# Fitting a nanobody to a DUF1491 family protein

How do you cover a surface that is partly oily and partly charged? That was the problem posed by this site on a DUF1491 family protein from Hyphomicrobiales, where hydrophobic and acidic side chains lay close together on strands flanked by helices. Our binder was a 124-residue nanobody. Every structure and binding outcome here came from computational prediction, and none was measured.

Here is the target: MRLKSSIFVSALIRKLGNEGAFCCVLNKGAEEAGAIFVCHNKSRDNNDFYGPVSQSLLPEHHQHDRYFELLNTAQSDAEISQCIEKQKRFDPDIWVVEIETSASLTDINIISHEE

And here is the starting nanobody: QVQLVESGGGLVQPGGSLRLSCAASGFTFSGYAMGWFRQDPGKEREFVAALRGIFGGTAYADSVKGRFTISRDNAKNTLYLQMNNPKPEDTAVYYCARQDIFGDFLSPEGYDYWGQGTQVTVSS

Predicted complex (target, then binder):
């Protein structure tokens, strides 16, 4: 059973805040199942953008967890705003959470491609 | 208890400048995104500017971009709005507000605590 999107975002914000990060909701999504996107503001004008990995692409034992994949890296504030607006145009019910920290994002599960 | 108190409003001539301050108390100021909104009588509150953390981005309404600057001093628990080159249409009551953790950053509904407001009048 997967956590509601609102509860996942709430827990993430609380955990990261306790670790010294600043968090902000840039767009409030659908409470139960809104897709969750993460903007990692690593320093001034330097952002990485993460989107959700489809549950159908996850191994069976991981289908209750939320996984994220890097969509864009090293984006300026203007570029990340464009990425966010593009996603909102296709689905206005998405969550967009900004995390401001120079630390690595260890509190979300990130899938990377390996070759 | 959360309190937000604006100050620095008043009469200013077009092309002049004015700086609004918002003193915050009753919460960990540095942990919250903050915004400035404004309101004409009989109208809804209108977004002006918002600021996130130390690295965080700012957002400005198109009508004030390039003229107004939002900033904060976490050591003094104070939010600022520097208003340069104000125009008569900037005349309004200006409100300081604290973002609800889950609220939309650009919408008044995304903010859970508000100050009493400070009047800014730009002479015509």
């Amino acid at each position: 059973m997967r956590l509601k999107s609102s509860i996942f975002v709430s827990a993430l914000i609380r955990k990261l805040g306790n670790e010294g990060a600043f968090c902000c909701v840039l767009n409030k999504g659908a409470e139960e199942a809104g897709a969750i996107f993460v903007c990692h503001n690593k320093s001034r004008d330097n952002n990485d953008f993460y989107g959700p990995v489809s549950q159908s692409l996850l191994p069976e034992h991981h289908q209750h967890d939320r996984y994220f994949e890097l969509l864009n890296t090293a984006q300026s504030d203007a570029e990340i705003s464009q990425c966010i607006e593009k996603q909102k145009r296709f689905d206005p019910d998405i969550w967009v959470v900004e995390i401001e920290t120079s630390a690595s994002l260890t509190d979300i599960n990130i899938i990377s491609h390996e070759e | 208890q959360v309190q937000l108190v604006e100050s620095g409003g008043g009469l200013v001539q077009p092309g002049g400048s004015l700086r609004l301050s918002c003193a915050a108390s009753g919460f960990t100021f540095s942990g919250y995104a903050m915004g400035w909104f404004r309101q004409d009588p009989g109208k809804e509150r209108e977004f002006v500017a918002a600021l996130r953390g130390i690295f965080g981005g700012t957002a400005y309404a198109d009508s004030v971009k390039g003229r107004f600057t939002i900033s904060r001093d976490n050591a003094k628990n104070t939010l600022y709005l520097q208003m340069n080159n104000p125009k008569p249409e900037d005349t309004a009551v200006y409100y300081c507000a604290r973002q609800d953790i889950f609220g939309d950053f650009l919408s008044p509904e995304g903010y859970d605590y508000w100050g009493q407001g400070t009047q800014v009048t730009v002479s015509s």

Numbering runs sequentially along each chain, without an antibody scheme. In the binder's CDR2, R52 lay against target C24 and L26 and formed a salt bridge with target E98, while the backbones of binder I54 and F55 hydrogen-bonded to target E100. In CDR3, F102 rested on target V9, S10 and I13. A script chose the mutations, making each on the best design so far, which I'll call the working design.

## D104->L

Let's begin in the binder's CDR3, where D104 only grazed target V25, L26 and N27. Swapped into the working design, leucine was predicted to impair binding. The mutant had no reliable pose, so I can only suggest that this polar edge suited a carboxylate better than a hydrocarbon.

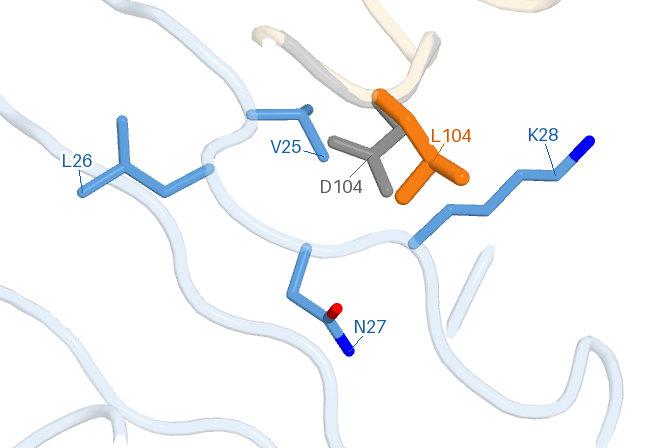
D104->L is laid onto the earlier pose, with the old side chain gray, the new one orange and target V25, L26, N27 and K28 blue. Dashes in these pictures mark polar contacts in a single prediction; the discussion ignores those that don't recur across predictions.

## F105->M

Next door, binder F105 rested against target C24 and L26. Carrying methionine there, the modelled complex appeared less stable than the working design. Its geometry was uncertain, but a flexible chain may have covered that hydrophobic patch less well than a flat ring.

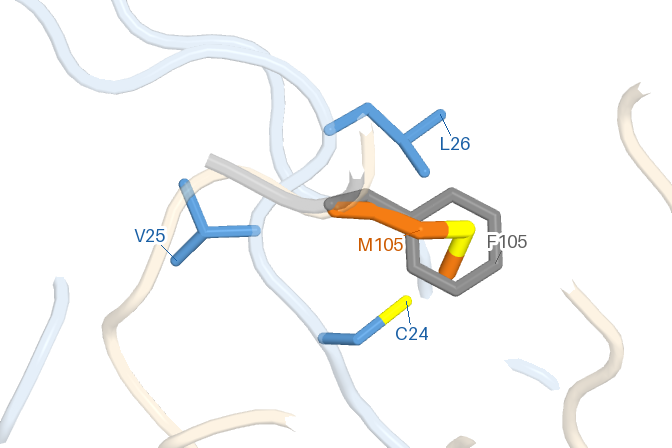
F105->M is shown with target C24, V25 and L26.

## G103->I

In the same loop, G103 brushed target V25. The computed verdict on isoleucine: worse. No dependable pose emerged; perhaps the loop needed glycine's backbone freedom, which a branched side chain would restrict.

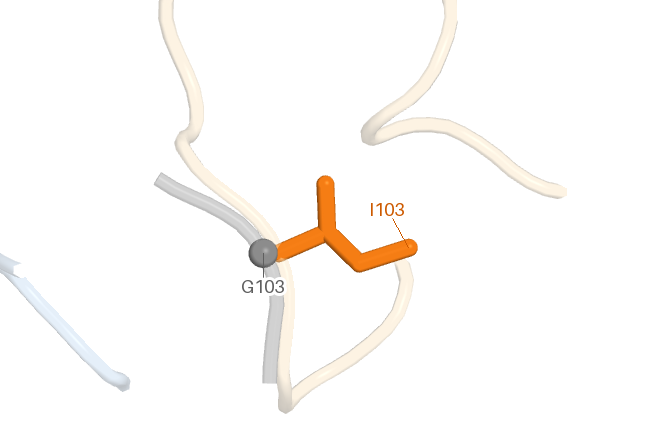
G103->I is shown with no target residue near enough to draw.

## I101->F

Binder I101, also in CDR3, leaned on I13 in a target helix. Prediction placed the phenylalanine mutant below the working design. It could not be positioned with confidence, though the ring may simply have been too bulky.

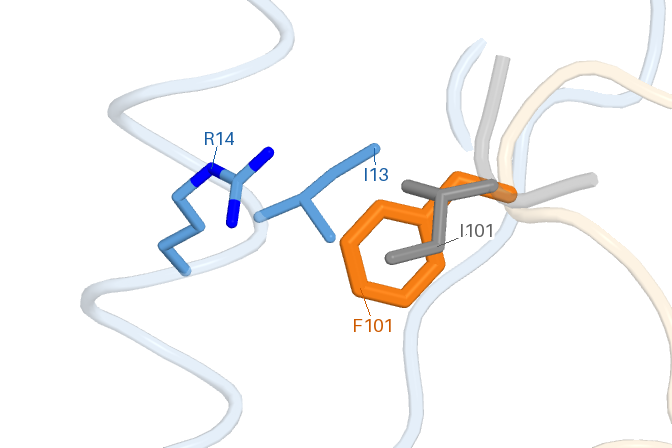
I101->F is shown with target I13 and R14.

## G57->R

Over in CDR2, G57 made only glancing contact with target D77. With arginine swapped in, the nanobody ended up a far stronger predicted binder. R57 formed salt bridges with target D77 and E98 and hydrogen bonds with target N41 and N47. The likely explanation was that a long, positive side chain reached an acidic, polar pocket that glycine had left empty.

Contacts shifted elsewhere too. Binder F55 now met target R44, binder F102 met target R14, and binder D104 met target K28, while binder Q99 lost its hydrogen bond to the backbone of target V25. This mutant became the working design.

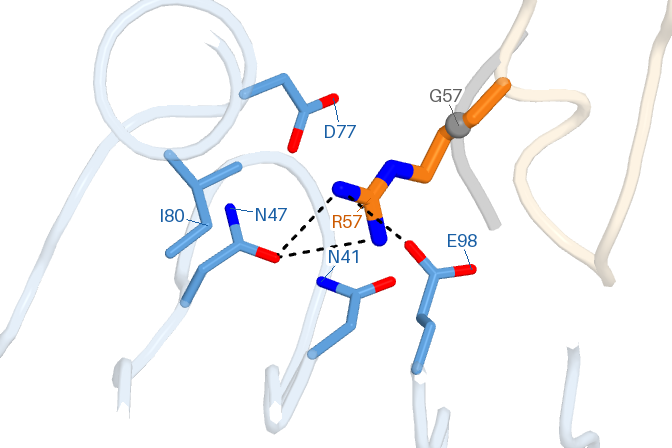
G57->R is shown with target N41, N47, D77, I80 and E98.

## I101->V

In that design, binder I101 only skimmed target I13 and V25. Shortening it to valine left predicted binding about the same. Valine skimmed the same residues, suggesting that the extra carbon had contributed little. The working design kept isoleucine.

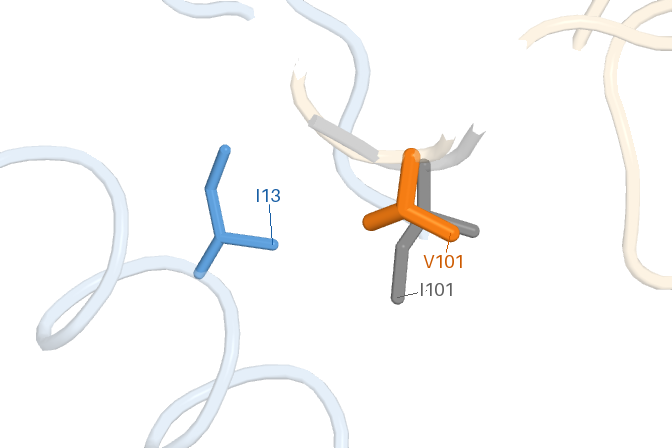
I101->V is shown with target I13.

## F105->K

Binder F105 still covered target C24 and L26, and also shared a backbone hydrogen bond with target V25. With lysine there, the modelled complex appeared far less stable and had no trustworthy pose. As with methionine, losing the ring probably mattered, and putting a charge on a nonpolar patch may have added to the cost.

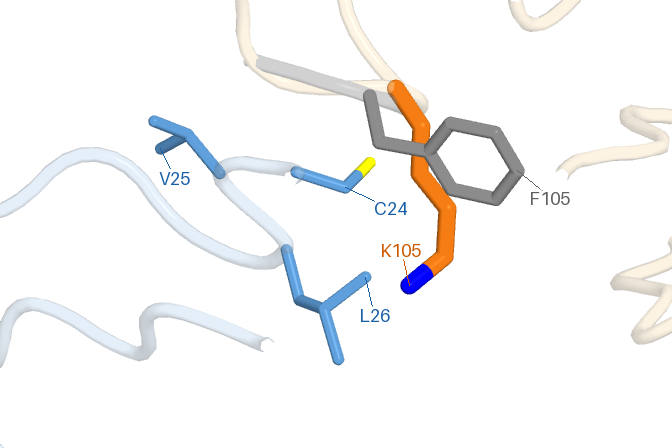
F105->K is laid onto the earlier pose beside target C24, V25 and L26.

## D104->L alongside R57

By now, binder D104 lay against target K28 and hydrogen-bonded to its backbone. The computed call on leucine in this setting: far worse. No clear pose resulted. Leucine's side chain cannot accept a hydrogen bond, although its earlier setback, before that bond appeared, suggested a broader need for polarity here.

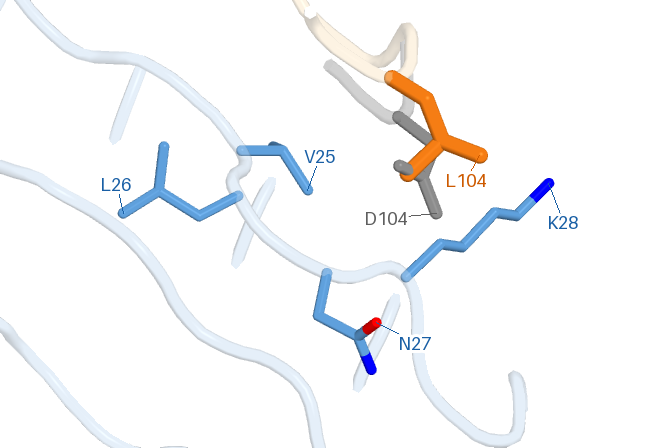
D104->L is shown with target V25, L26, N27 and K28.

## L106->G

Further along CDR3, L106 scarcely touched target L26. The calculation put the glycine mutant far below the working design, with no settled pose. So faint a contact did not explain so large a loss; leucine may have been supporting the binder's own loop.

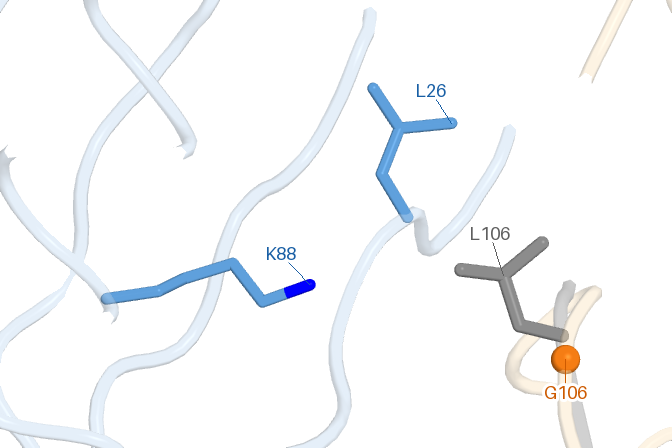
L106->G is laid onto the earlier pose near target L26 and K88.

## G53->S

Back in CDR2, G53 lightly touched target F22 and E100. Given serine there, the nanobody became a far weaker predicted binder. Its placement was uncertain, but even a small side chain might have disturbed the neighbouring stretch of binder backbone that bonded to target E100.

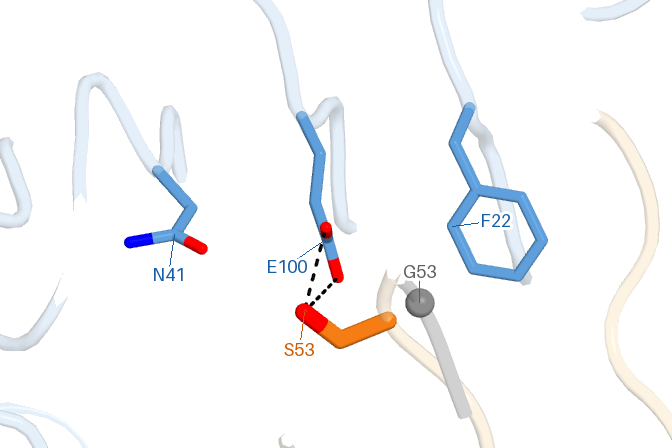
G53->S is shown with target F22, N41 and E100.

## G53->E

The same binder glycine, beside target F22 and E100, was then changed to glutamate. This mutation was predicted to impair binding severely, and gave no reliable pose. Repulsion from target E100 was possible, but neutral serine had also fared badly, so crowding or backbone strain made a better common explanation.

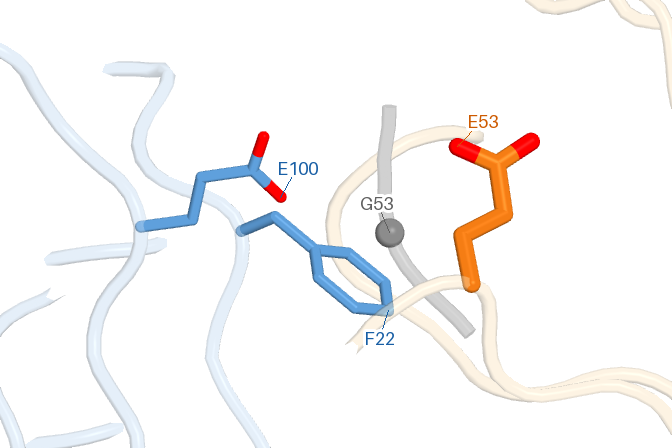
G53->E is shown with target F22 and E100.

## L106->Q

Binder L106, at the fringe of target L26, was exchanged for the similarly sized but polar glutamine. The modelled complex looked far less stable than the working design, and its arrangement was unresolved. Taken with glycine, this suggested that the position needed hydrophobic character, with bulk alone being insufficient.

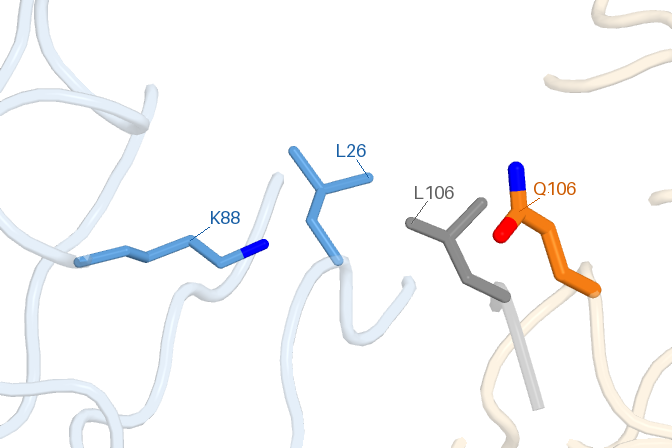
L106->Q is shown with target L26 and K88.

## I101->F alongside R57

Phenylalanine came up again at binder I101, which now just grazed target I13 and V25. The predicted verdict: worse. The ring did settle against target I13 and R14, but binder F55 lost its packing with target N41, and binder D104 lost its hydrogen bond to target K28. Making room for the ring apparently cost contacts elsewhere.

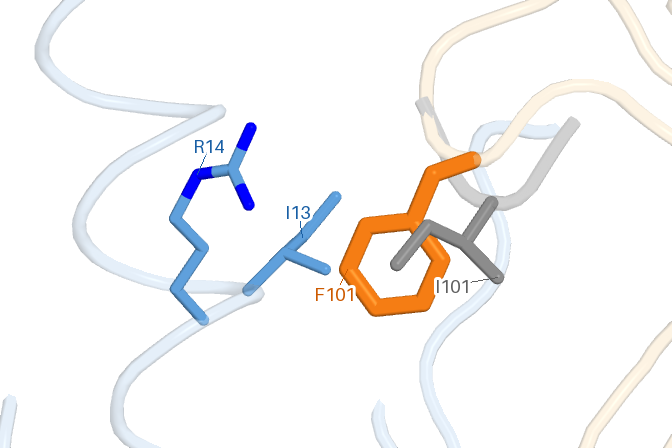
I101->F is shown beside target I13 and R14.

## G31->R

Now to CDR1, where G31 brushed target F22. Prediction placed the arginine mutant above the working design, and R31 was carried forward. It reached target G17, G20, A21 and F22, but only lightly. Broader coverage of this rim may have helped, though such slight contacts did not clearly account for the gain.

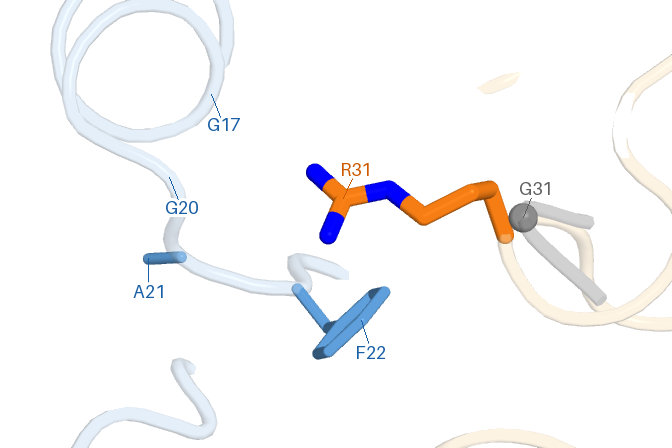
G31->R is shown with target G17, G20, A21 and F22.

## R57->K

Binder R57 was hydrogen-bonded to target N41 and N47, salt-bridged to target D77 and E98, and packed against target N41, D77 and E98. With lysine in its place, the nanobody ended up a stronger predicted binder, and K57 joined the working design.

Lysine kept the salt bridges, the bond to target N47 and the packing on target D77, while giving up the rest. The contacts alone did not explain the improvement. Perhaps positive charge was what mattered, and the slimmer side chain delivered it more comfortably.

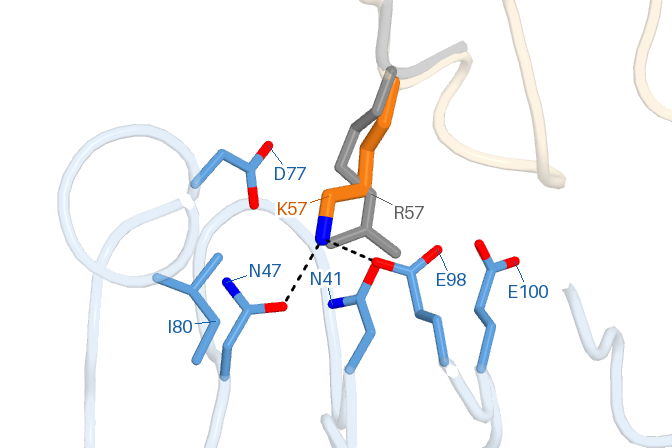
R57->K is shown with target N41, N47, D77, I80, E98 and E100.

## A33->E

In CDR1, A33 made slight contact with target F22. Introduced into the working design, glutamate sharply weakened predicted binding. There was no dependable pose to inspect, but a larger, charged group may have fitted poorly beside that aromatic ring.

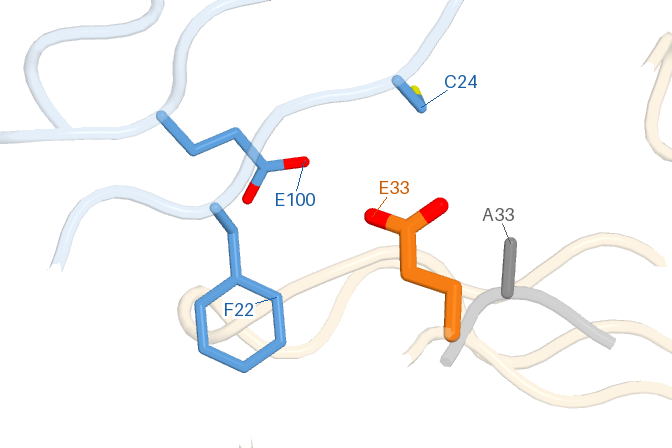
A33->E is shown with target F22, C24 and E100.

## Y32->H

Its binder neighbour Y32 also just reached target F22. Carrying histidine, the modelled complex appeared about as stable as the working design. H32 made no consistent target contact, suggesting that tyrosine's light touch had mattered little. Tyrosine stayed.

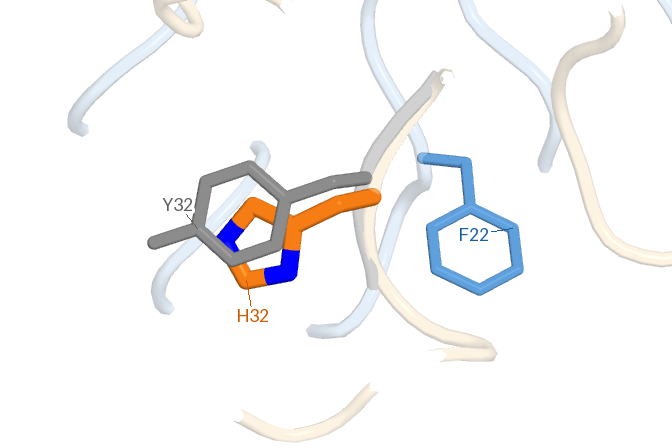
Y32->H is shown with target F22.

## L106->N

At this stage, binder L106 had no persistent contact with the target. The computed call on asparagine: far worse, with no convincing pose. Lost target contacts could not explain that. Like glycine and glutamine, asparagine may have removed hydrophobic support that held CDR3 in shape.

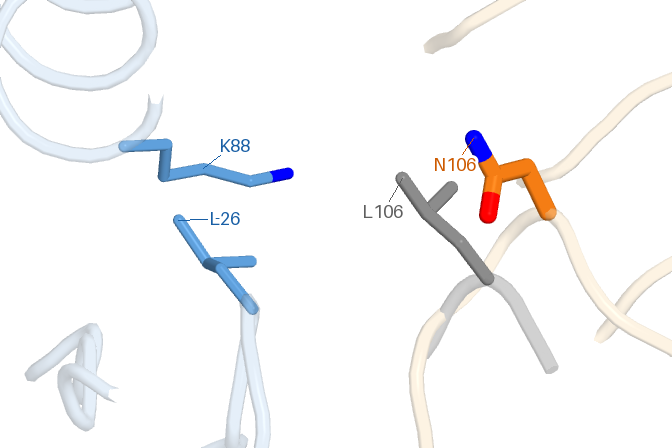
L106->N is shown with target L26 and K88.

## A33->W

Binder A33, still grazing target F22, was changed to tryptophan. The prediction put this mutant far below the working design and left its pose undetermined. Since an acid and an aromatic had both fared badly, limited space was the likeliest shared cause.

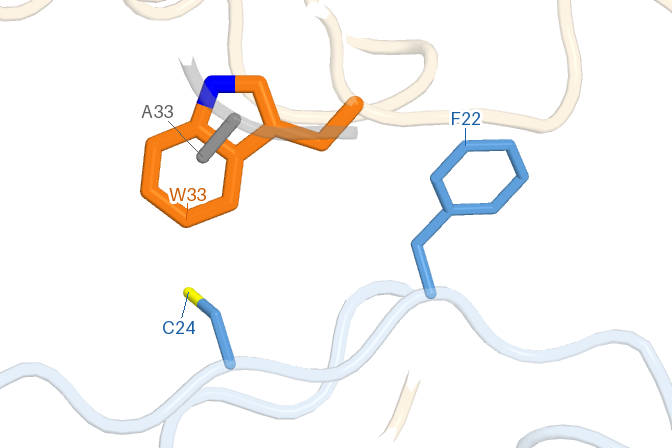
A33->W is shown with target F22 and C24.

## The design with G31->R and G57->K

The best design overall carried G31->R and G57->K, the latter reached by way of arginine.

Here is its sequence: QVQLVESGGGLVQPGGSLRLSCAASGFTFSRYAMGWFRQDPGKEREFVAALRGIFGKTAYADSVKGRFTISRDNAKNTLYLQMNNPKPEDTAVYYCARQDIFGDFLSPEGYDYWGQGTQVTVSS

It was predicted to bind far better than the starting nanobody, although confidence in its modelled interface was only moderate. In this model, binder R31 also hydrogen-bonded to the backbone of target A21.

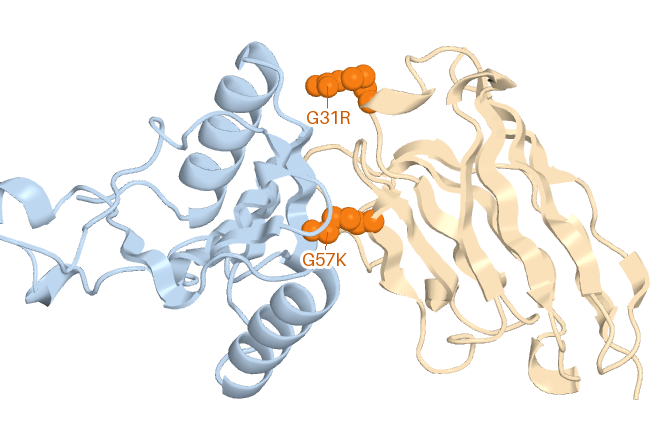
The whole final complex is shown with the target pale blue, the binder pale orange and the side chains from G31->R and G57->K as orange spheres.

## What this target wanted

So what should you take away? Above all, the predictions favored a positive side chain at binder position 57, facing target D77 and E98, with lysine ahead of arginine. They also favored arginine over glycine at binder position 31, an aromatic ring at 105 over target C24 and L26, and aspartate over leucine at 104, beside target K28. Binder R52, I54, F55 and F102 carried the rest of the modelled interface, though no mutant tested them.

The predictions also favored preserving several binder residues that hardly touched the target: glycine at 53, alanine at 33, leucine at 106 and, on the evidence of one mutant, glycine at 103. Binder position 101 accepted isoleucine or valine. The mutations they argued against put bulk at the small positions, a ring at 101, methionine or lysine at 105, or glycine or a polar side chain at 106.